The target is an MftR C-terminal domain-containing protein from Actinorhabdospora filicis.

Target sequence: MRELAIEDLRLLIGQRIGLEFVIPVALERLRDDPLSAGDLYPGDLLTAVLRVLATFWKAQPALACQLREILADVTDRPTEIADAIEAFSTGR

Starting nanobody, numbered sequentially along the chain: QVQLQESGGGLVQAGGSLKLSCTASGLTSSRSLLGWFRQIARKKREFVASINTSDGSTNYLDSVKGRFIISRDDAKNTLYLQMNSLKPEDTAVYYCAAIEMVLRGGRYVLYLYWGQGTQVTVSS

A model of the two together, with the target as the first chain:
Amino acid sequence: MRELAIEDLRLLIGQRIGLEFVIPVALERLRDDPLSAGDLYPGDLLTAVLRVLATFWKAQPALACQLREILADVTDRPTEIADAIEAFSTGR
Amino acid sequence: QVQLQESGGGLVQAGGSLKLSCTASGLTSSRSLLGWFRQIARKKREFVASINTSDGSTNYLDSVKGRFIISRDDAKNTLYLQMNSLKPEDTAVYYCAAIEMVLRGGRYVLYLYWGQGTQVTVSS
């Protein structure tokens, strides 16, 4: 038995495995710290979440709303985060 | 305590079929993802298939789509993987896996559980 860490969440999201389970937990972690990091860089979890396909967010409008609330608190937007936010916003 | 036990592995000729079973006990959450991974010799474990226990939706590795079918029997707490049209490259140790969402200290946590694995060998 192993508790999933930030890196585990990032990998599962990137592979589109179990999104309906993983995304709510990822958003919970991102609400605490939007720049939470797995193994790659600060904000790599947020970037992975933002790049989830629009069809998921259409089916889960409450989760999309939570993500938009988190983004309202992200004032420092390095290029990779800014690009991921643009991708999320244009798919909605 | 969660326990996953695989069975049904073995030796099969290319083009043949096998059905893997995994009995799951001790899952306490109504929200879990059940699935199969495999480990080909000297490679990382790779995802094969999953089924969401709440809505029955399934997901598959592209190279097994159309050949493998994941299913489960809720009454028996048993997960299945029907493997058809087997190829030598499907030779691997197959692992049953579960991701359980649990409430702990007022927040949700995900736990990952593994079975012990069952060997599938496909000969030509």

All structures and binding effects here are computed predictions, not measurements.

## Trial 1: Ser57Glu

The binder's Ser57, in CDR2, only grazes target Glu20. In silico, the Ser57Glu variant's affinity is on par with that of the parent sequence, so the edit is dropped. Glu57 makes no lasting contact, which probably explains why its charge costs nothing obvious.

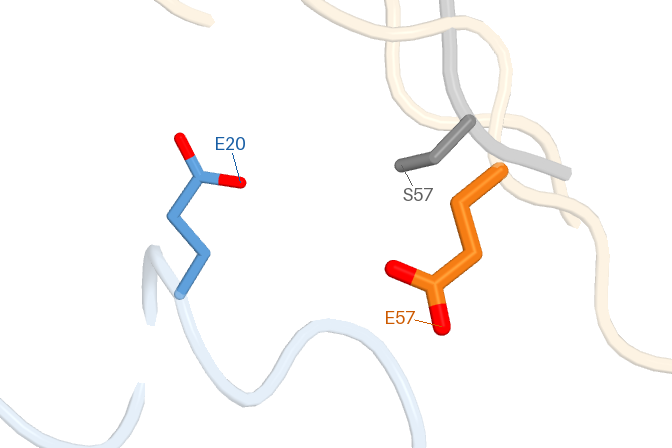
Ser57Glu beside target Glu20, with the old side chain gray, the new one orange and the target's residues blue. These views use one predicted model apiece and draw its polar contacts as dashes; some don't hold up in repeat predictions, and the text doesn't count them.

## Trial 2: Tyr108Asp

In CDR3, the binder's Tyr108 makes backbone hydrogen bonds with target Glu28 and Arg29. Tyr108Asp is expected to make a looser binder than the parent sequence and is discarded. Asp108 keeps only the bond to Glu28 and brings a carboxylate near that acid, so repulsion is a plausible cause.

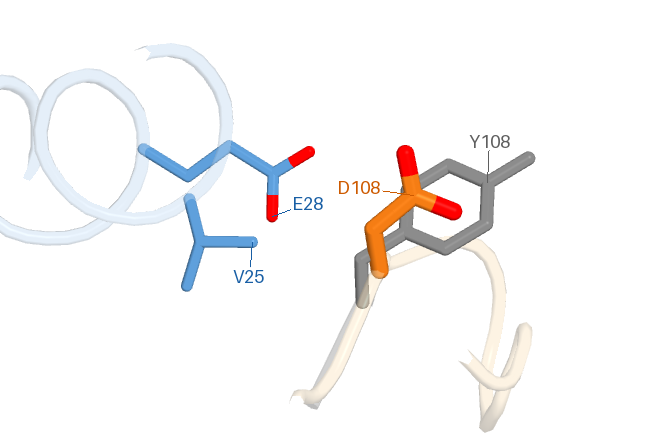
Tyr108Asp with target Val25 and Glu28.

## Trial 3: Ser32Gly+Leu110Pro

The binder's Ser32, in CDR1, brushes target Phe21. Its Leu110, in CDR3, pairs backbones with target Leu4 and nestles against Leu4, Val22 and Val25. The double edit is predicted to weaken binding and is not kept.

Gly32 still skims Phe21, but Pro110 loses the backbone bond and Val22. The binder shifts, and its Arg31, Leu33 and Asn52 each give up a contact. Proline has no amide hydrogen to donate, making it my suspect, though glycine may contribute.

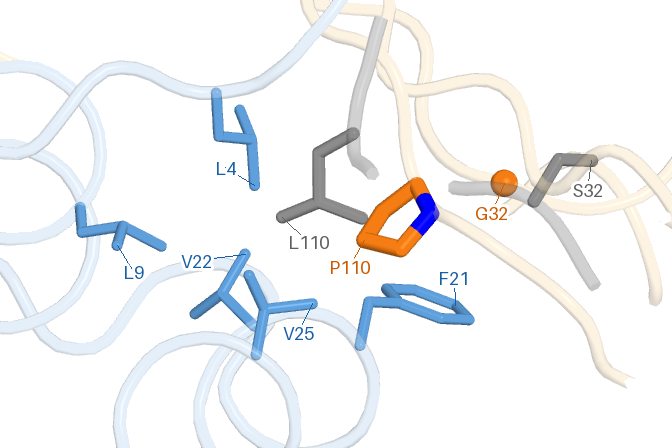
Ser32Gly+Leu110Pro with target Leu4, Leu9, Phe21, Val22 and Val25.

## Trial 4: Arg31Trp+Leu110Ile

The binder's Arg31, in CDR1, leans on target Phe21, while Leu110 holds the hydrophobic patch around target Leu4. With Arg31Trp+Leu110Ile, predicted affinity falls, and the parent sequence stays. The complex cannot be modelled reliably, so contacts cannot tell us whether tryptophan's bulk or isoleucine's branching is responsible.

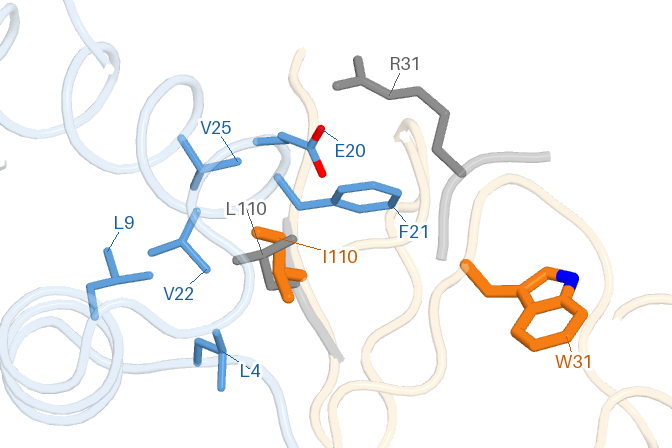
Arg31Trp+Leu110Ile with target Leu4, Leu9, Glu20, Phe21, Val22 and Val25.

## Trial 5: Ser57Ala+Arg104Lys

The binder's Ser57 skims target Glu20, and its CDR3 Arg104 forms a salt bridge with target Glu3. Honestly, this mutant looks like a wash in the predictions, and neither edit is kept. Ala57 has no stable partner and Lys104 hardly reaches Glu3, suggesting that the bridge is dispensable.

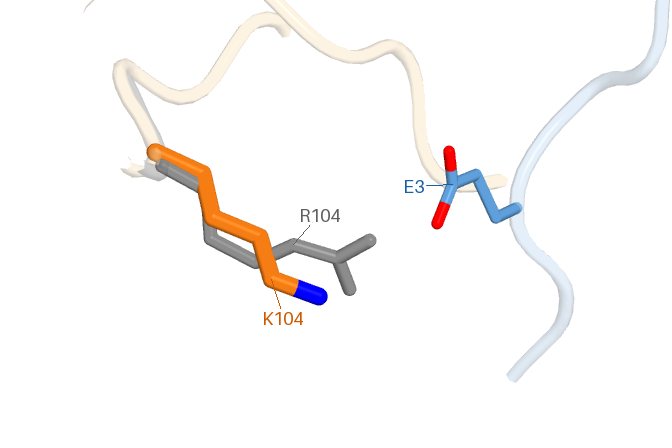
Arg104Lys beside target Glu3.

## Trial 6: Asn52Tyr+Leu110Pro

The binder's Asn52, in CDR2, rests against target Phe21, and Leu110 grips target Leu4, Val22 and Val25. In silico, affinity drops far below that of the parent sequence, and both edits go. No trustworthy binding mode emerges. Proline may again disrupt the backbone pairing, with tyrosine possibly crowding Phe21.

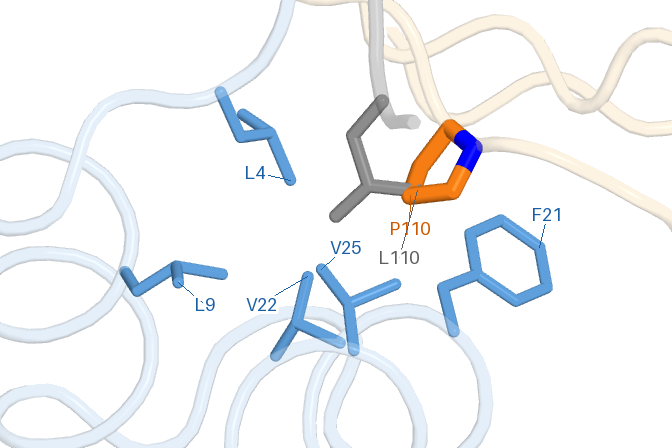
Leu110Pro with target Leu4, Leu9, Phe21, Val22 and Val25.

## Trial 7: Asp55Asn

The binder's Asp55, in CDR2, sits near another negative charge, target Glu20. Asp55Asn is expected to make a tighter binder, and this variant becomes the parent sequence. Asn55 forms no persistent contact, and binder Leu33 even loses target Gly18. The gain presumably comes from removing repulsion while keeping the side chain's shape.

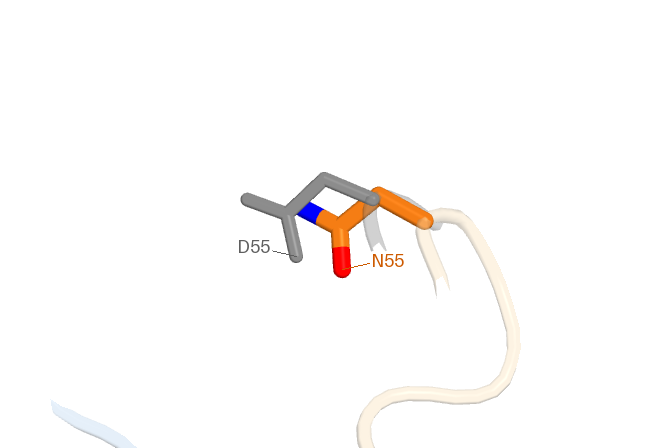
Asp55Asn, with no target residue close enough to be drawn.

## Trial 8: Leu33Phe+Tyr111Phe

The binder's Leu33, in CDR1, touches target Phe21, and its CDR3 Tyr111 lies against target Met1 and Glu3. The pair is predicted to weaken binding sharply and is rejected.

Yet Phe33 adds target Ile17 and Gly18, and Phe111 adds target Arg2, while binder Tyr108 stops resting on Glu28. These contacts don't explain so large a drop. Crowding at 33 or the missing hydroxyl at 111 could be involved.

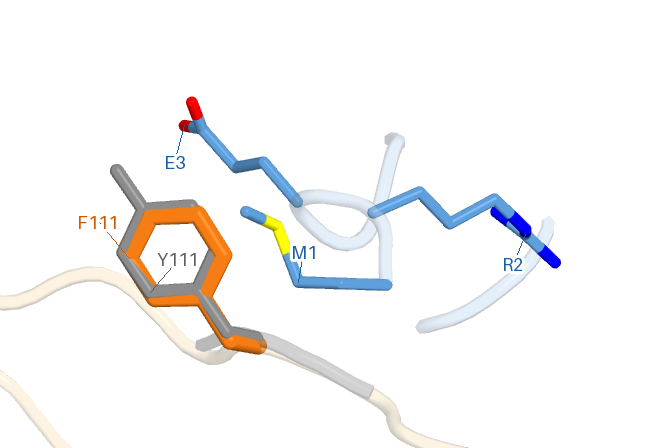
Tyr111Phe with target Met1, Arg2 and Glu3.

## Trial 9: Ser32Val+Ser57His

The binder's Ser32 and Ser57 make only glancing contact with target Phe21 and Glu20, respectively. With Ser32Val+Ser57His, predicted affinity rises, and both edits enter the parent sequence.

Val32 remains peripheral, but His57 hydrogen-bonds to Glu20, and binder Asn55 now does too. Surrounding that carboxylate with donors plausibly helps, although valine could also be shaping CDR1.

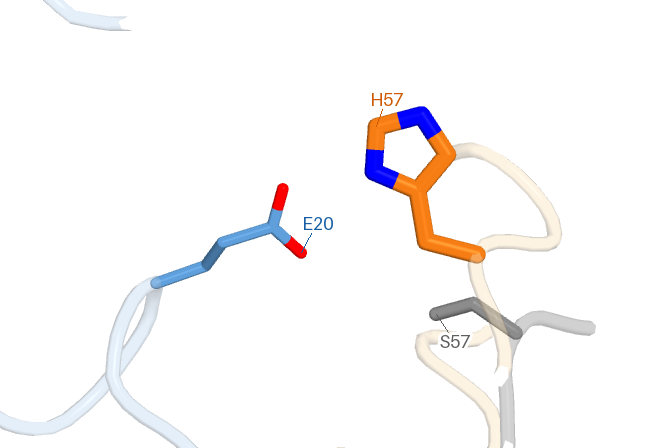
Ser57His beside target Glu20.

## Trial 10: Val32Ser+Leu110Pro

The binder's Val32 grazes target Phe21. Leu110, still backbone-bonded to target Leu4, now contacts Phe21 as well as Leu4, Val22 and Val25. In the predictions this mutant looks like a big step backward, and it is dropped. Its placement on the target is too uncertain to read. Proline at 110 has now fared poorly in three combinations, which implicates it without isolating it.

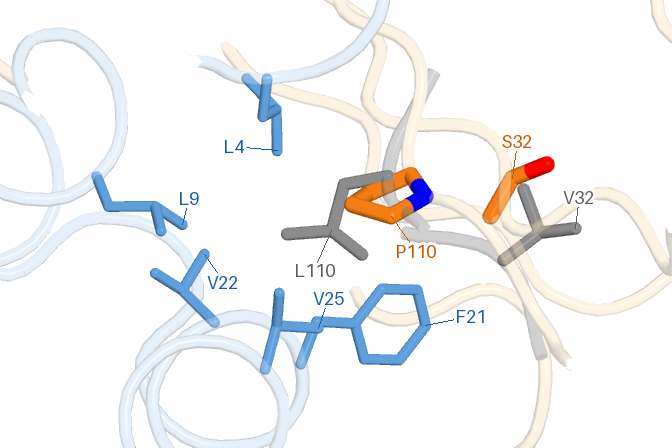
Val32Ser+Leu110Pro with target Leu4, Leu9, Phe21, Val22 and Val25.

## Trial 11: Val32Leu

The binder's Val32 has just that light touch on target Phe21. In silico, the Val32Leu variant's affinity declines relative to the parent sequence, so valine stays. Leu32 is equally peripheral, but binder Asn52 loses a hydrogen bond to target Glu20, while binder Leu33, Asn59 and Ile99 gain contacts. I suspect the larger side chain acts indirectly, nudging neighboring loops.

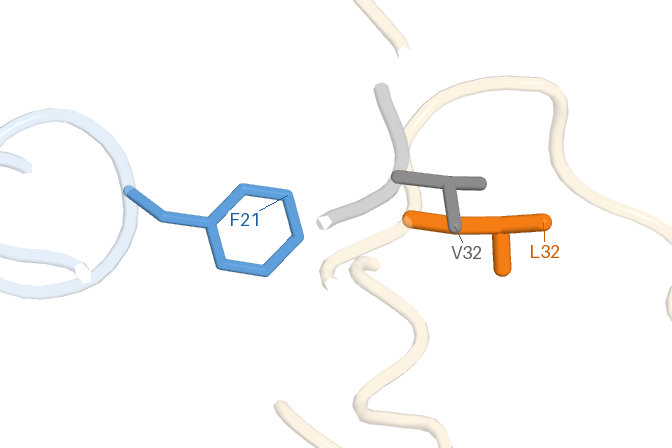
Val32Leu beside target Phe21.

## Trial 12: Arg107Tyr+Tyr111His

In CDR3, the binder's Arg107 touches target Glu28 and forms a salt bridge with Asp32, but lies near the positive Arg29. Its Tyr111 rests on target Met1 and Glu3. Arg107Tyr+Tyr111His is predicted to make a tighter binder, and this variant becomes the parent sequence.

Tyr107 lies along Glu28 and Asp32 and hydrogen-bonds to the latter. His111 retains tyrosine's contacts and adds a hydrogen bond to Glu3. Relief of repulsion from Arg29, the new bonds, or both could account for the gain.

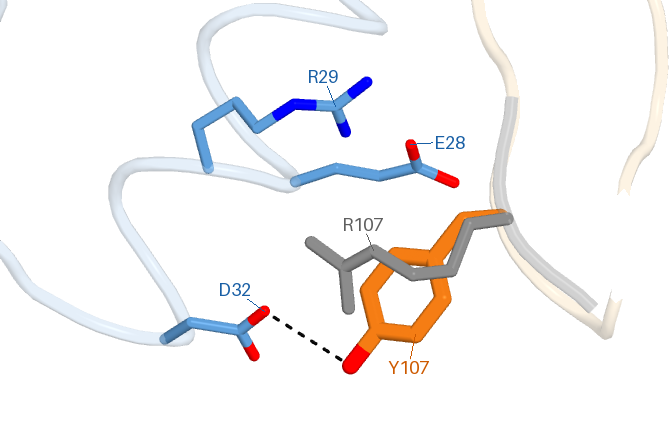
Arg107Tyr with target Glu28, Arg29 and Asp32.

## Trial 13: His57Arg

The binder's His57 hydrogen-bonds to target Glu20. His57Arg is predicted to leave binding essentially unchanged, so histidine remains. Arg57 lies against Glu20 and forms a salt bridge, but binder Asn55 loses its bond to the same acid. One interaction seems to be traded for another.

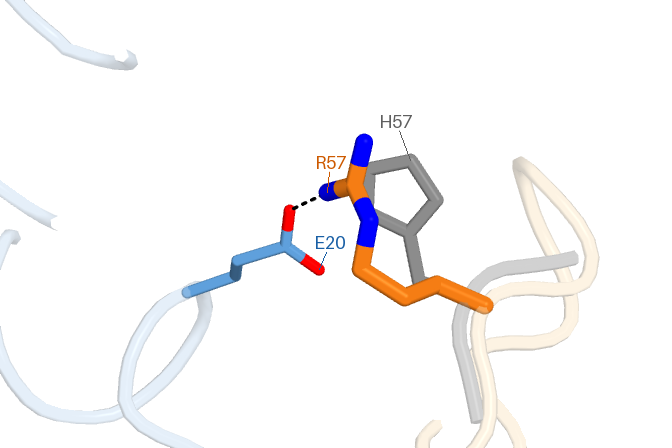
His57Arg beside target Glu20.

## Trial 14: Arg31Pro+Tyr107Glu

The binder's Arg31 now only skims target Glu20 and Phe21, while Tyr107 covers target Glu28 and Asp32, bonding to the latter. With Arg31Pro+Tyr107Glu, predicted affinity falls steeply, and the parent sequence stands.

Pro31 makes no lasting contact. Glu107 gives up tyrosine's interactions and places a negative charge near Glu28. That repulsion probably hurts, though proline might also distort CDR1.

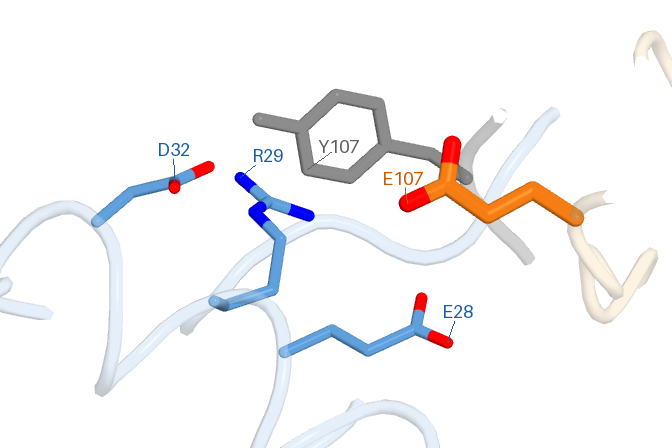
Tyr107Glu with target Glu28, Arg29 and Asp32.

## Trial 15: Arg31Tyr+Tyr107Asp

Again the binder's Arg31 brushes target Glu20 and Phe21, and Tyr107 engages target Glu28 and Asp32. Honestly, the modelled mutant looks much worse than the parent sequence, and it is set aside.

Tyr31 finds no stable partner, Asp107 sits near both Glu28 and Asp32, and binder Asn55 and His57 lose their bonds to Glu20. An acid at 107 again looks unsuitable, although position 31 changes in both trials.

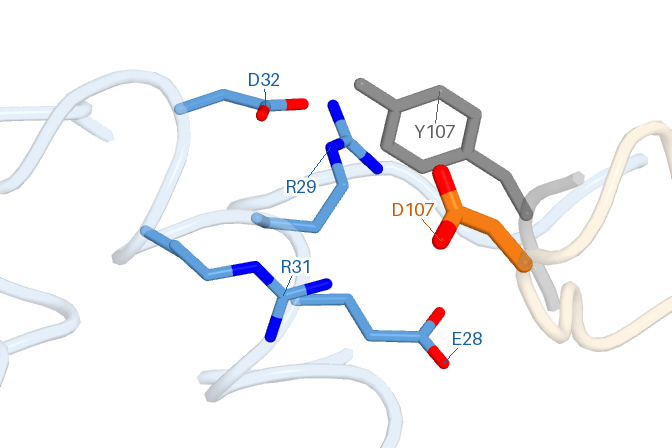
Tyr107Asp with the target's Glu28, Arg29, Arg31 and Asp32.

## Trial 16: Leu33Phe+Tyr108Leu

The binder's Leu33 contacts target Phe21. Its Tyr108 rests on target Glu28 and makes backbone hydrogen bonds with Glu28 and Arg29. In silico, affinity declines sharply relative to the parent sequence, and neither edit is kept.

Leu108 preserves those bonds and adds target Val25, while Phe33 again reaches target Ile17 and Gly18. However, binder Leu110 loses Phe21, and Tyr107 no longer lies against Asp32. Phe33, shared with trial 8, may wedge the interface out of alignment, but it is never tested alone.

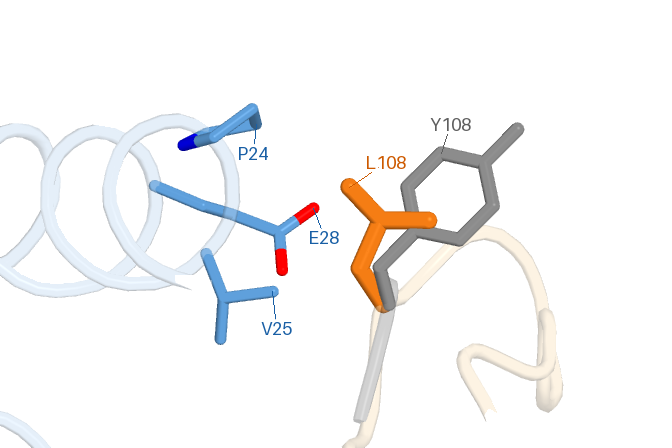
Tyr108Leu with target Pro24, Val25 and Glu28.

## What this target wants

The best design comes from trial 12 and carries Ser32Val+Asp55Asn+Ser57His+Arg107Tyr+Tyr111His. It is predicted to bind far better than the starting nanobody, with a confidently modelled interface.

Final sequence: QVQLQESGGGLVQAGGSLKLSCTASGLTSSRVLLGWFRQIARKKREFVASINTSNGHTNYLDSVKGRFIISRDDAKNTLYLQMNSLKPEDTAVYYCAAIEMVLRGGYYVLHLYWGQGTQVTVSS

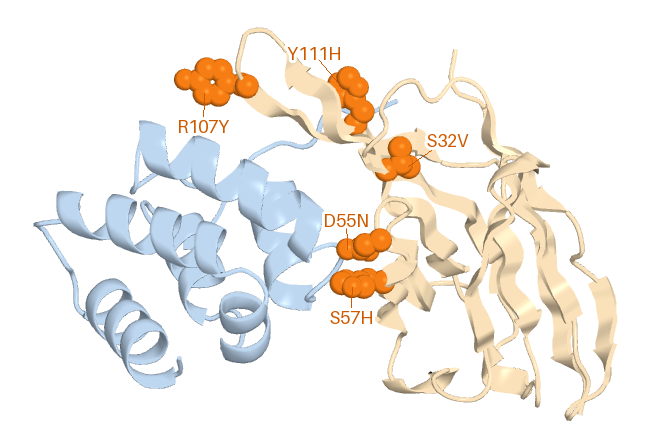
The final complex, with the target pale blue, the binder pale orange and the side chains that differ from the start as orange spheres.

The predictions favor a CDR3 whose Leu110 and Leu112 pair backbones with target Leu4 and Arg2, with Leu110 also covering target Phe21, Val22 and Val25. Binder Leu33 and Met101 provide further hydrophobic contact with Phe21, and Tyr108 holds target Glu28 and Arg29 through backbone bonds.

Around that core, the predictions favor hydrogen-bond donors facing the target's acids: binder Asn52, Asn55 and His57 for Glu20, Tyr107 for Asp32, and His111 for Glu3. Salt bridges from binder positions 57 and 104 show no clear advantage, and valine suits position 32 better than leucine.

They argue against acids at binder positions 55 and 108 and, on the evidence of paired edits only, against acids at 107, proline at 110 and phenylalanine at 33.